An extended stretch of protein backbone poses a particular chemical problem: its amide groups need hydrogen-bond partners, while the side chains beside them need neighbours of suitable size and polarity. The site here, on the spore coat protein U/FanG domain-containing protein of Pluralibacter gergoviae, is made of such strands and their adjoining loops. The binder is a 77-residue miniprotein. All structures and binding outcomes below come from computation, with nothing measured.

Target sequence: MFQNKTIMALSAAGLLFVSAVNAADEGSTTPSNTANMHVKLTVLAACTLAVDEMDFGRHQSNEASKIDVNANATVTCTKGIPYVLKVNEKHTYAMKKEGETITVPYKLYTDAAHGQTVDDTDGIHGTGTGSDQGETVPIYGEVTAAALQAAPAGDYADDVTLVVTY

Starting binder: MHFAIAVMRRGRAVQFDGDVELLSAPSSDLVDVRETLRDASGRIIRRRRVRIPRSEYESGREYREFIRAARRYLRSQ

The two are predicted to dock like this:
């Protein structure tokens, strides 16, 4: 019982029909009239820091109440950039009378309730919004009534360095 | 790692930029870095290659050296 002739003939015809027609049509898509343009943009991670003056104002030494003020730091960062704002190093928070050793102690807080000083944490964390207006970071200052009452007349100042790490 | 620095002098903020570039890690305890300090115009005030503790690099505490350098620069002006 032989079926070899029929099988061999059908196999050869089927392979030529399928392979030659479909493979050639599927693989050719390279017209000479097209070109690719590579388009690129690099957005740099950058932050800037601006700091307002903190002015406790003008006071008589016999006032019974503490002095509370705030001042703003403004952090302007590329969108999505995490940052930390802090007072850069251990600092003695004391306003000094020019040319004298007399000081008025003060405190800086990270919150309006005066719950945490600027030194109590690793800093104030934020994330850049990409706004050219930046993000406002309030810093809260306090002079106690006792410190004010102990202060001789005069002008007092201190300088604080801030840093943003990103 | 980058730093935006505001040094207060006579009630005015003077701005600097710091950059710490990792160059190599010669051991588990030390790294070689390039430190670059720039003024507000982008001019390089100081650039140096130094070997520092890996923990100092990883914690980001190198900003303290940049602030010391910025203050020295301002005093020399």
């Amino acid at each position: 019982m032989f079926q070899n002739k029929t099988i061999m003939a059908l196999s050869a015809a089927g392979l030529l029909f399928v392979s030659a027609v479909n493979a050639a049509d599927e693989g050719s898509t390279t017209p000479s009239n097209t070109a690719n343009m590579h388009v690129k943009l690099t957005v740099l991670a950058a932050c800037t820091l601006a700091v307002d003056e903190m002015d406790f104002g003008r006071h008589q030494s016999n006032e019974a109440s503490k002095i509370d003020v705030n001042a703003n730091a403004t952090v302007t960062c590329t969108k999505g950039i995490p940052y930390v704002l802090k007072v850069n190093e251990k600092h003695t928070y004391a306003m000094k009378k020019e040319g004298e050793t007399i000081t008025v102690p003060y405190k800086l807080y990270t919150d309006a309730a005066h719950g945490q000083t600027v030194d109590d944490t690793d800093g104030i964390h934020g994330t850049g919004t990409g706004s050219d207006q930046g993000e406002t970071v309030p810093i809260y200052g306090e002079v106690t009534a006792a410190a004010l009452q102990a202060a001789p007349a005069g002008d007092y100042a201190d300088d604080v360095t801030l840093v943003v790490t990103y | 790692m980058h730093f935006a620095i505001a040094v207060m002098r006579r009630g005015r903020a003077v701005q600097f930029d710091g950059d710490v570039e990792l160059l190599s890690a010669p051991s588990s305890d030390l790294v070689d870095v390039r430190e670059t300090l720039r003024d507000a115009s982008g001019r390089i005030i100081r650039r140096r290659r130094v070997r520092i503790p890996r923990s100092e690099y990883e914690s980001g505490r190198e900003y303290r050296e940049f602030i010391r350098a910025a203050r020295r620069y301002l005093r020399s002006q």

In the starting model, the binder's first strand pairs with the target's, making backbone hydrogen bonds from H2, A4 and A6 to target Y166, V164 and L162, respectively. Its second strand reaches target L49, and its second helix lies over target K86, N88, T161 and V163. Substitutions are always in the binder, and each design is built on the best so far, called the working design.

## Design 1

With F3→I + I5→T + V7→F + Y63→K, the modelled interface deteriorates sharply, and the binder cannot be placed reliably. On the first strand, F3 had covered target V163 and T165, I5 had met V163, and V7 had only grazed T161. Helix residue Y63 had touched V163 and hydrogen-bonded to K86. Less nonpolar cover for V163 and a lysine facing a lysine are plausible costs, though the substitutions cannot be separated.

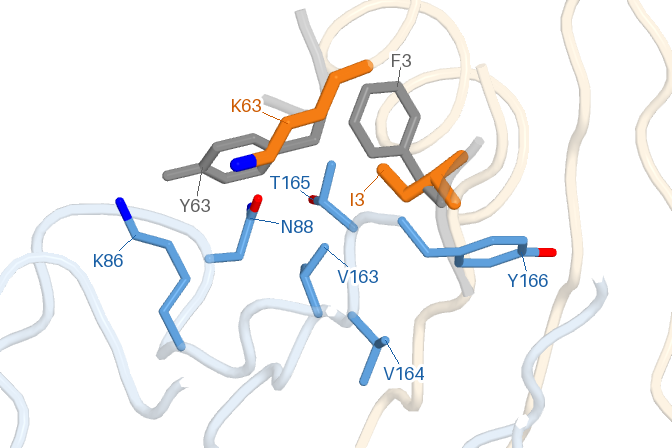
Y63→K and F3→I near target K86, V163 and T165, with old side chains in gray, new ones in orange and target residues in blue. Here and below, any dashes link polar atoms that lie close in one sampled model; the text follows the consensus of the predictions, so the two can differ.

## Design 2

H2→K + F3→K, both on the first strand, makes the binder less likely to bind, by the model. K2 keeps the histidine's backbone bond and contact with target Y166. K3 still touches V163 and now hydrogen-bonds to T165. Binder A6 gains contact with target V51, while Y63 no longer rests against K86. Replacing a ring with a flexible, charged chain beside V163 may be the cost.

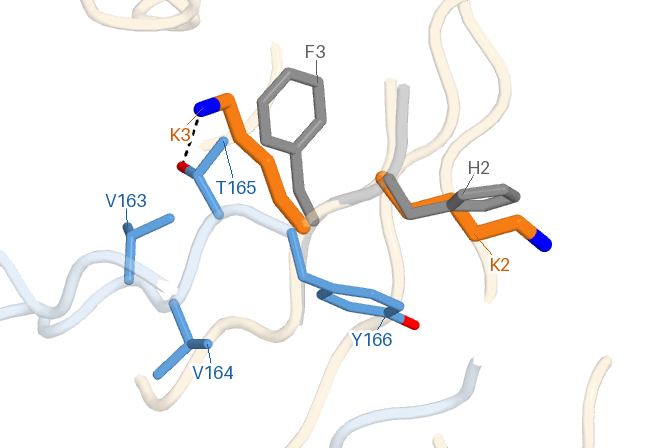
F3→K and H2→K beside target V163, T165 and Y166.

## Design 3

A4→G alone causes a large deterioration of the modelled interface. No dependable pose remains. In the first strand, the alanine had touched target T48 and bonded to the V164 backbone. Glycine removes the methyl group and frees the backbone, so both packing and strand pairing probably suffer.

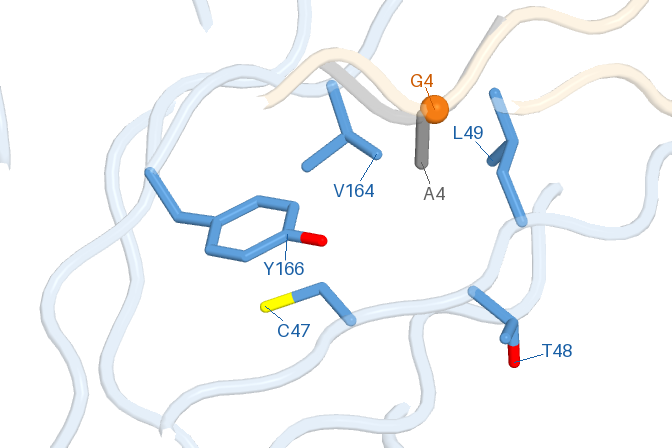
A4→G among target T48, L49 and V164.

## Design 4

Q15→M leaves the modelled interface about as good as before. This second-strand position trades a hydrogen bond to the backbone of target L49 for nonpolar contact with the same residue, and binder Y63 and R64 gain polar links to target E89. Either kind of side chain seems acceptable, and the working design keeps Q15.

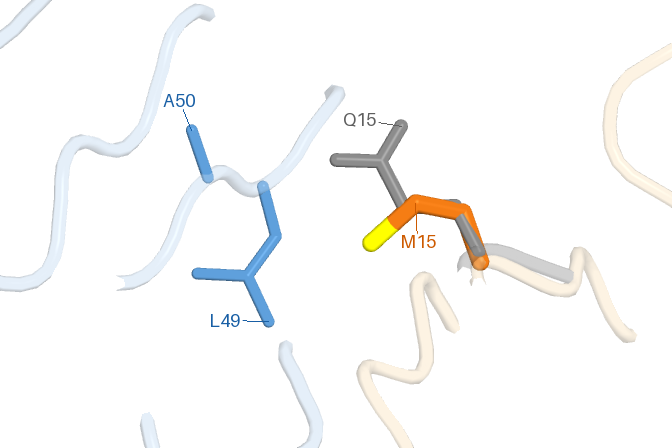
Q15→M next to target L49 and A50.

## Design 5

The modelled interface improves with H2→K + I67→V, and this becomes the working design. K2 again preserves the interactions with target Y166. On the second helix, the shorter V67 keeps target N88 and T161 but gives up V163, while binder R64 forms a salt bridge with target E89. The helix may settle more comfortably, although neither substitution is isolated. Since K2 is acceptable here, F3→K becomes the likelier culprit in design 2.

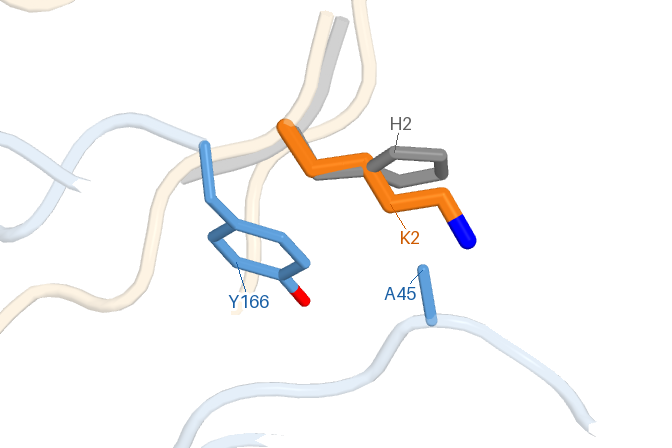
H2→K near target A45 and Y166.

## Design 6

After A4→L + A6→P + M8→T + R9→K, the binder is far less likely to bind, by the model, and its position is uncertain. All of these lie in the first strand. A4 and A6 had bonded to the backbone of target V164 and L162, M8 had rested on V51, D159 and V160, and R9 had brushed D159. Proline lacks the amide hydrogen used in strand pairing and leucine may crowd the space by T48, but the blame cannot be divided.

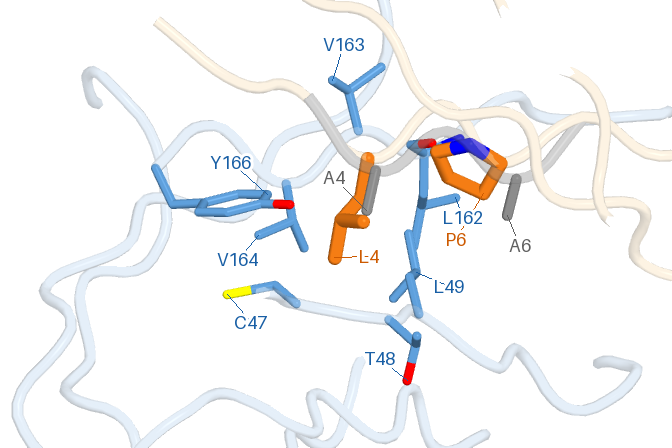
A4→L and A6→P, laid onto the earlier design's pose, near target T48, L49, L162 and V164.

## Design 7

On substituting A6→K, the modelled interface deteriorates greatly. The lysine retains the backbone bond to target L162 and the contact with L49, even adding a hydrogen bond to the L49 backbone. However, binder Q15 loses its own bond there, A4 leaves target T48, and Y63 loses N88 while gaining a bond to E89. A long, charged chain in this nonpolar spot appears to unsettle its neighbours.

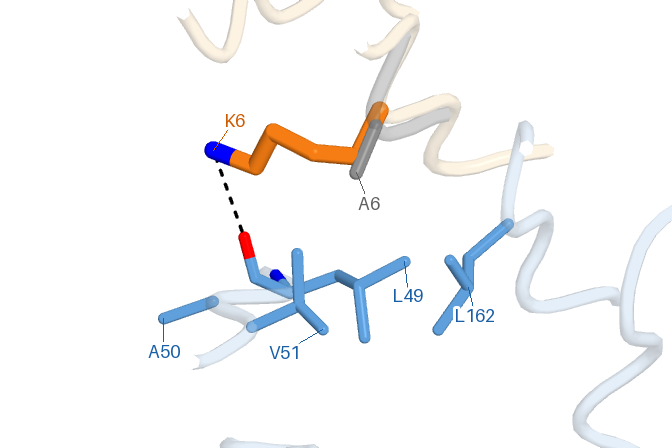
A6→K among target L49, V51 and L162.

## Design 8

By the model, M8→W makes binding neither more nor less likely. Near the end of the first strand, the indole keeps target V51 and D159, releases V160 and reaches loop residues D52 and E53. Binder Q15 also comes to rest against target L49. There is apparently room for a large ring, but with no clear gain M8 stays.

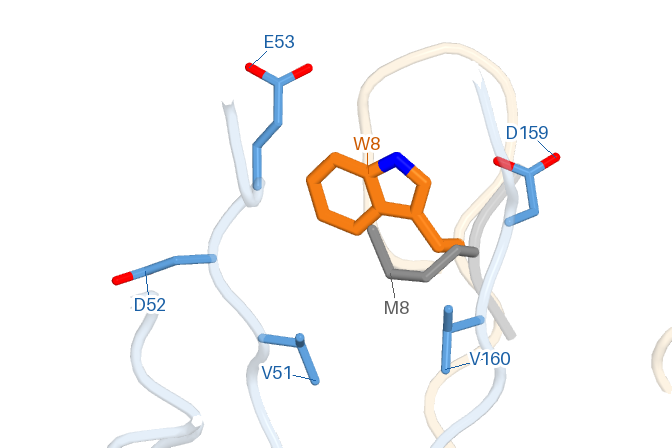
M8→W by target V51, D52, E53 and D159.

## Design 9

A4→M + A6→V + M8→R + Q15→K brings a steep deterioration in the modelled interface. M4 and V6 keep their backbone bonds and extend to target L49 and V51, respectively. R8 loses D159 but bonds to the backbones of V51 and V160, and K15 retains the glutamine's bond to L49. These contacts do not explain the loss. Crowding at the former alanines is one possibility.

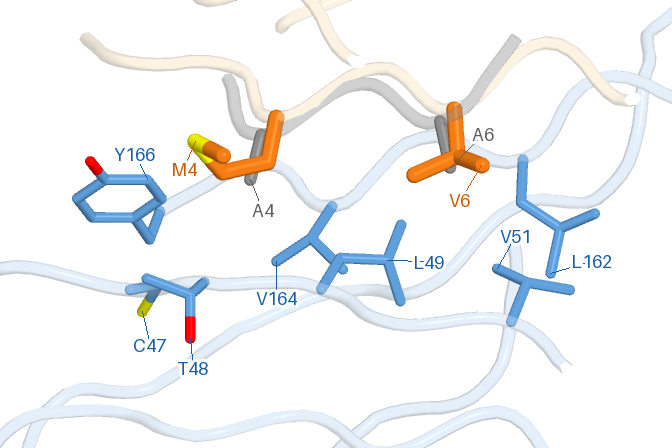
A4→M and A6→V near target T48, L49, V51 and L162.

## Design 10

Taken alone, M8→R leaves the binder less likely to bind, by the model. Arginine hydrogen-bonds to the backbone of target V51 but gives up methionine's packing against V51, D159 and V160. No salt bridge appears despite the nearby acids, suggesting that this position gains more from covering surface than from positive charge. The loss is smaller than in design 9, so the other substitutions probably contributed there.

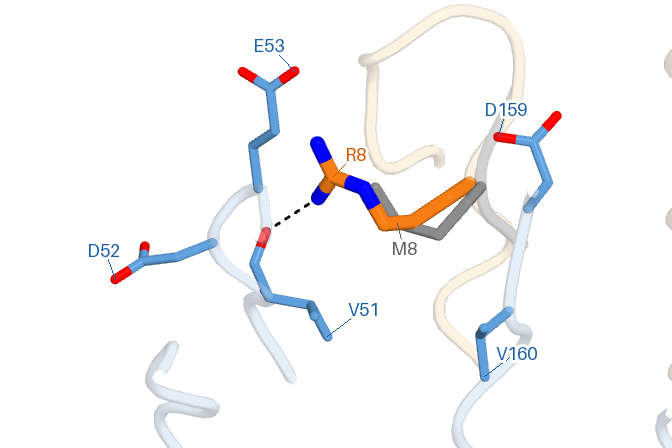
M8→R near target V51, D159 and V160.

## Design 11

The modelled interface deteriorates severely with A4→P + A69→V, leaving no trustworthy pose. Helix residue A69 had no consistent target contact, whereas A4 had touched T48 and paired with V164. Proline's inability to donate a backbone hydrogen bond is the likelier cause, though valine could also disturb the helix.

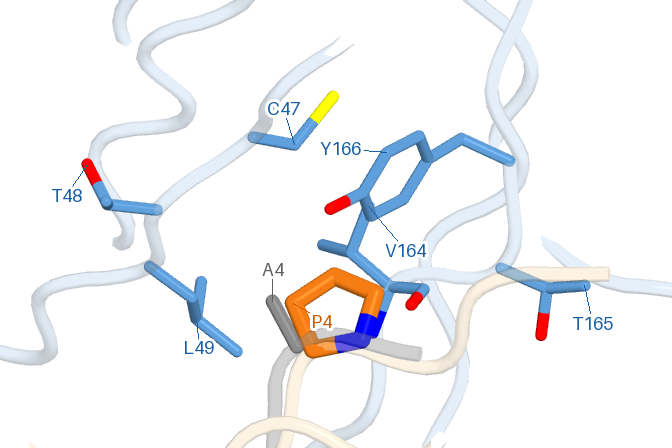
A4→P, laid onto the earlier design's pose, beside target T48 and V164.

## Design 12

R64→L, on the second helix, leaves the modelled interface essentially level. The salt bridge to target E89 disappears, leucine only skims N88 and E89, and binder Y63 and V67 lose contact with N88. The bridge therefore seems to contribute little, perhaps because water competes for it. R64 is retained.

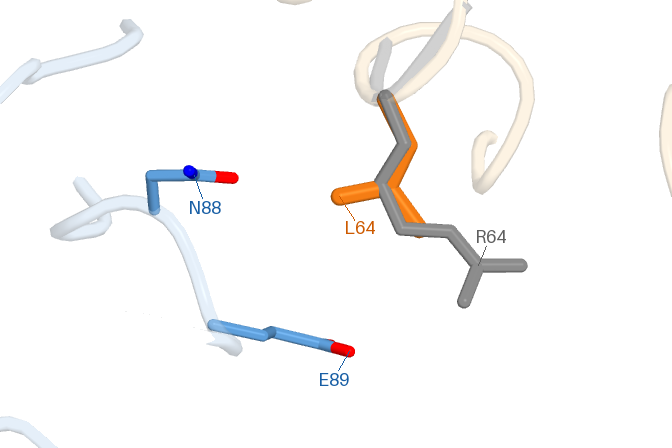
R64→L facing target N88 and E89.

## Design 13

With F3→H + R61→I, the binder is about as likely to bind as before, by the model. Histidine preserves contact with target V163 and T165 and adds a hydrogen bond to T165. On the helix, R61 had scarcely reached E89, and isoleucine makes no lasting contact. Set against lysine in design 2, this suggests that position 3 tolerates polarity in a flat ring. Neither substitution is kept.

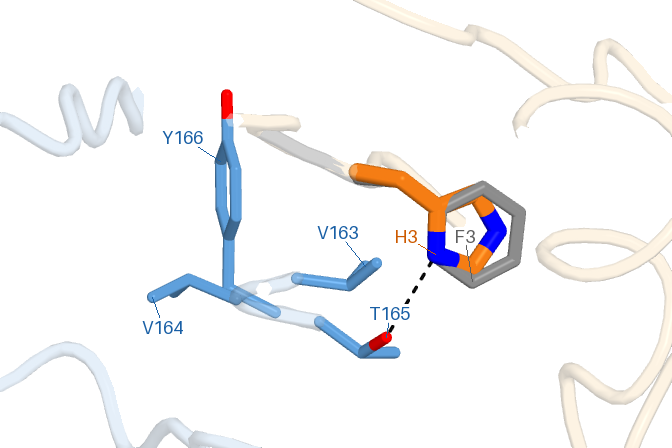
F3→H over target V163 and T165.

## Design 14

M1→F + M8→W + A13→Y + P26→A improves the modelled interface, and all are carried forward. F1 rests on target T165 as methionine did. W8 leaves V51 and V160, lying against E53 and D159 and hydrogen-bonding to D159. On the second strand, A13 had hardly reached V51, but tyrosine covers it and bonds to the V160 backbone. Loop position 26 stays off the target, and binder Y63 regains its bond to K86. As M8→W alone was neutral, the rings at 8 and 13 may complement each other, although their share of the gain is unknown.

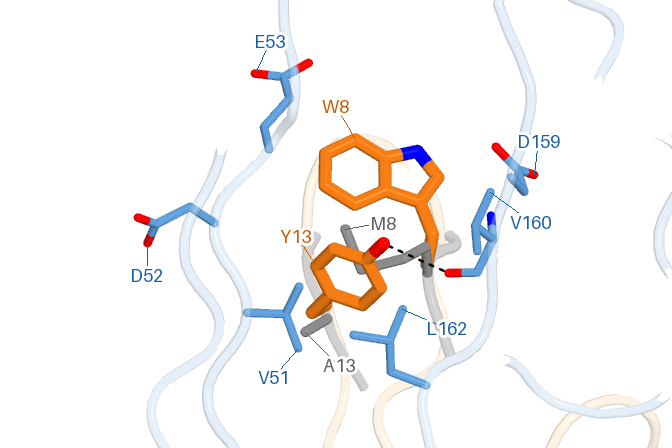
M8→W and A13→Y around target V51, E53, D159 and V160.

## Design 15

The single substitution F3→P makes binding much less likely, by the model, and no pose is convincing. Proline removes the ring that lay over target T165 and probably kinks the strand between the backbone-bonded positions 2 and 4.

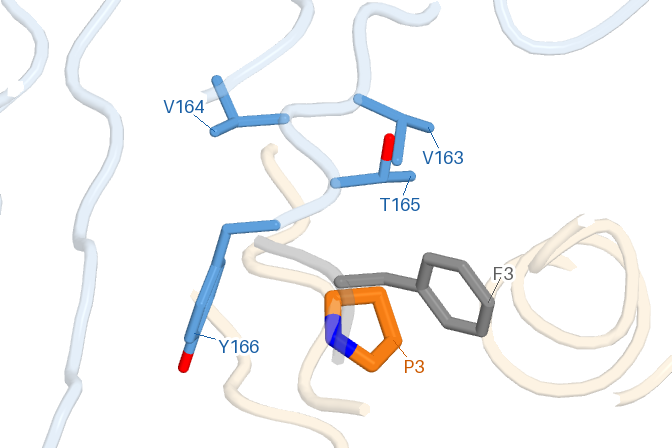
F3→P near target V163, V164 and T165.

## Design 16

R71→K yields a new working design, as the modelled interface improves. On the second helix, arginine's hydrogen bond to target T161 is lost, and lysine comes only marginally near N88 and T161. Elsewhere, binder K2 bonds to the backbone of target A45 and Y13 reaches D52, while W8 loses its bond to D159. The local contacts do not account for the gain, which may reflect a small shift of the whole binder.

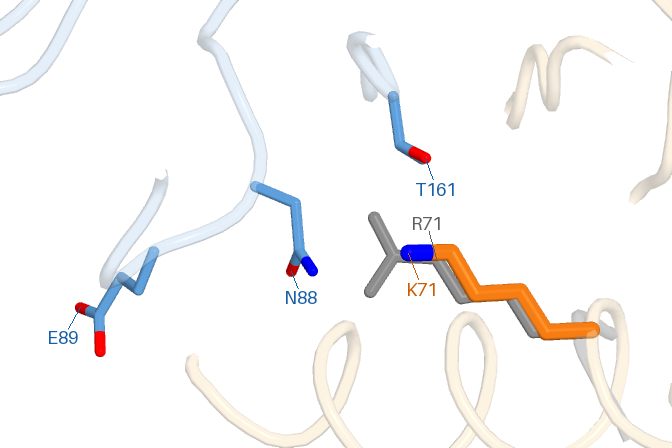
R71→K near target N88 and T161.

## Design 17

Under W8→M, the modelled interface deteriorates, so tryptophan stays. Methionine keeps target D159 but not E53, binder A6 loses target V51, and Y13 loses D52. These residues were interchangeable in design 8, so the indole's value seems to depend on its surroundings, possibly through supporting Y13.

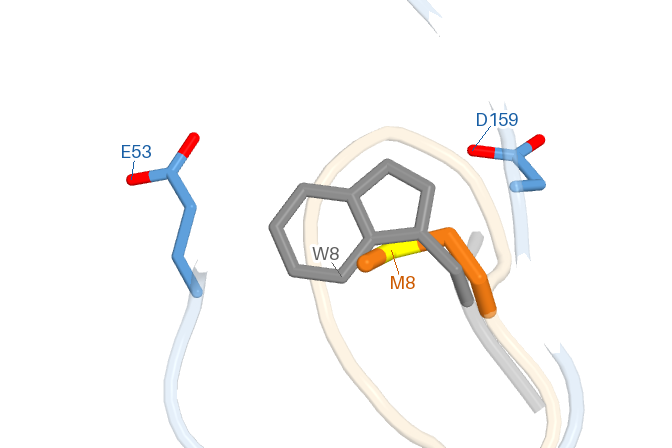
W8→M beside target E53 and D159.

## The resulting binder

Design 16 is the best overall, carrying M1→F + H2→K + M8→W + A13→Y + P26→A + I67→V + R71→K. Its interface is predicted with confidence, and by the model it is far more likely to bind than the starting binder.

Final binder: FKFAIAVWRRGRYVQFDGDVELLSAASSDLVDVRETLRDASGRIIRRRRVRIPRSEYESGREYREFVRAAKRYLRSQ

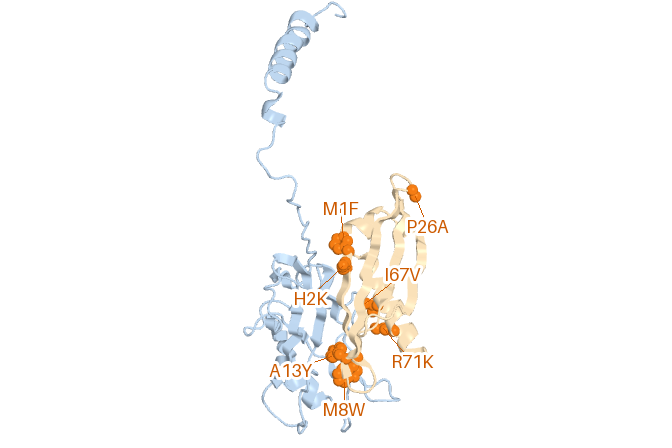
The whole final complex, with the target in pale blue, the binder in pale orange and side chains that differ from the start as orange spheres.

The predictions favor an unbroken first strand, with binder positions 2, 4 and 6 pairing to target Y166, V164 and L162. Alanine is the best-supported choice at 4 and 6, beside target T48 and L49. Around this core they favor a ring at 3 over target T165, and tryptophan at 8 together with tyrosine at 13, covering target V51 to E53 and D159. The best model also keeps a nonpolar I5 against target V163, Y63 against K86 and a compact V67 by N88 and T161, though none was varied alone. Lysine is preferred to arginine at 71, while 15 and 64 accept polar or nonpolar side chains.

The predictions argue against proline in the pairing strand, glycine at 4, lysine at 6 and probably at 3, and arginine at 8. Enlarging the alanines is also suspect, and an added hydrogen bond is a poor trade when it comes at the expense of close packing.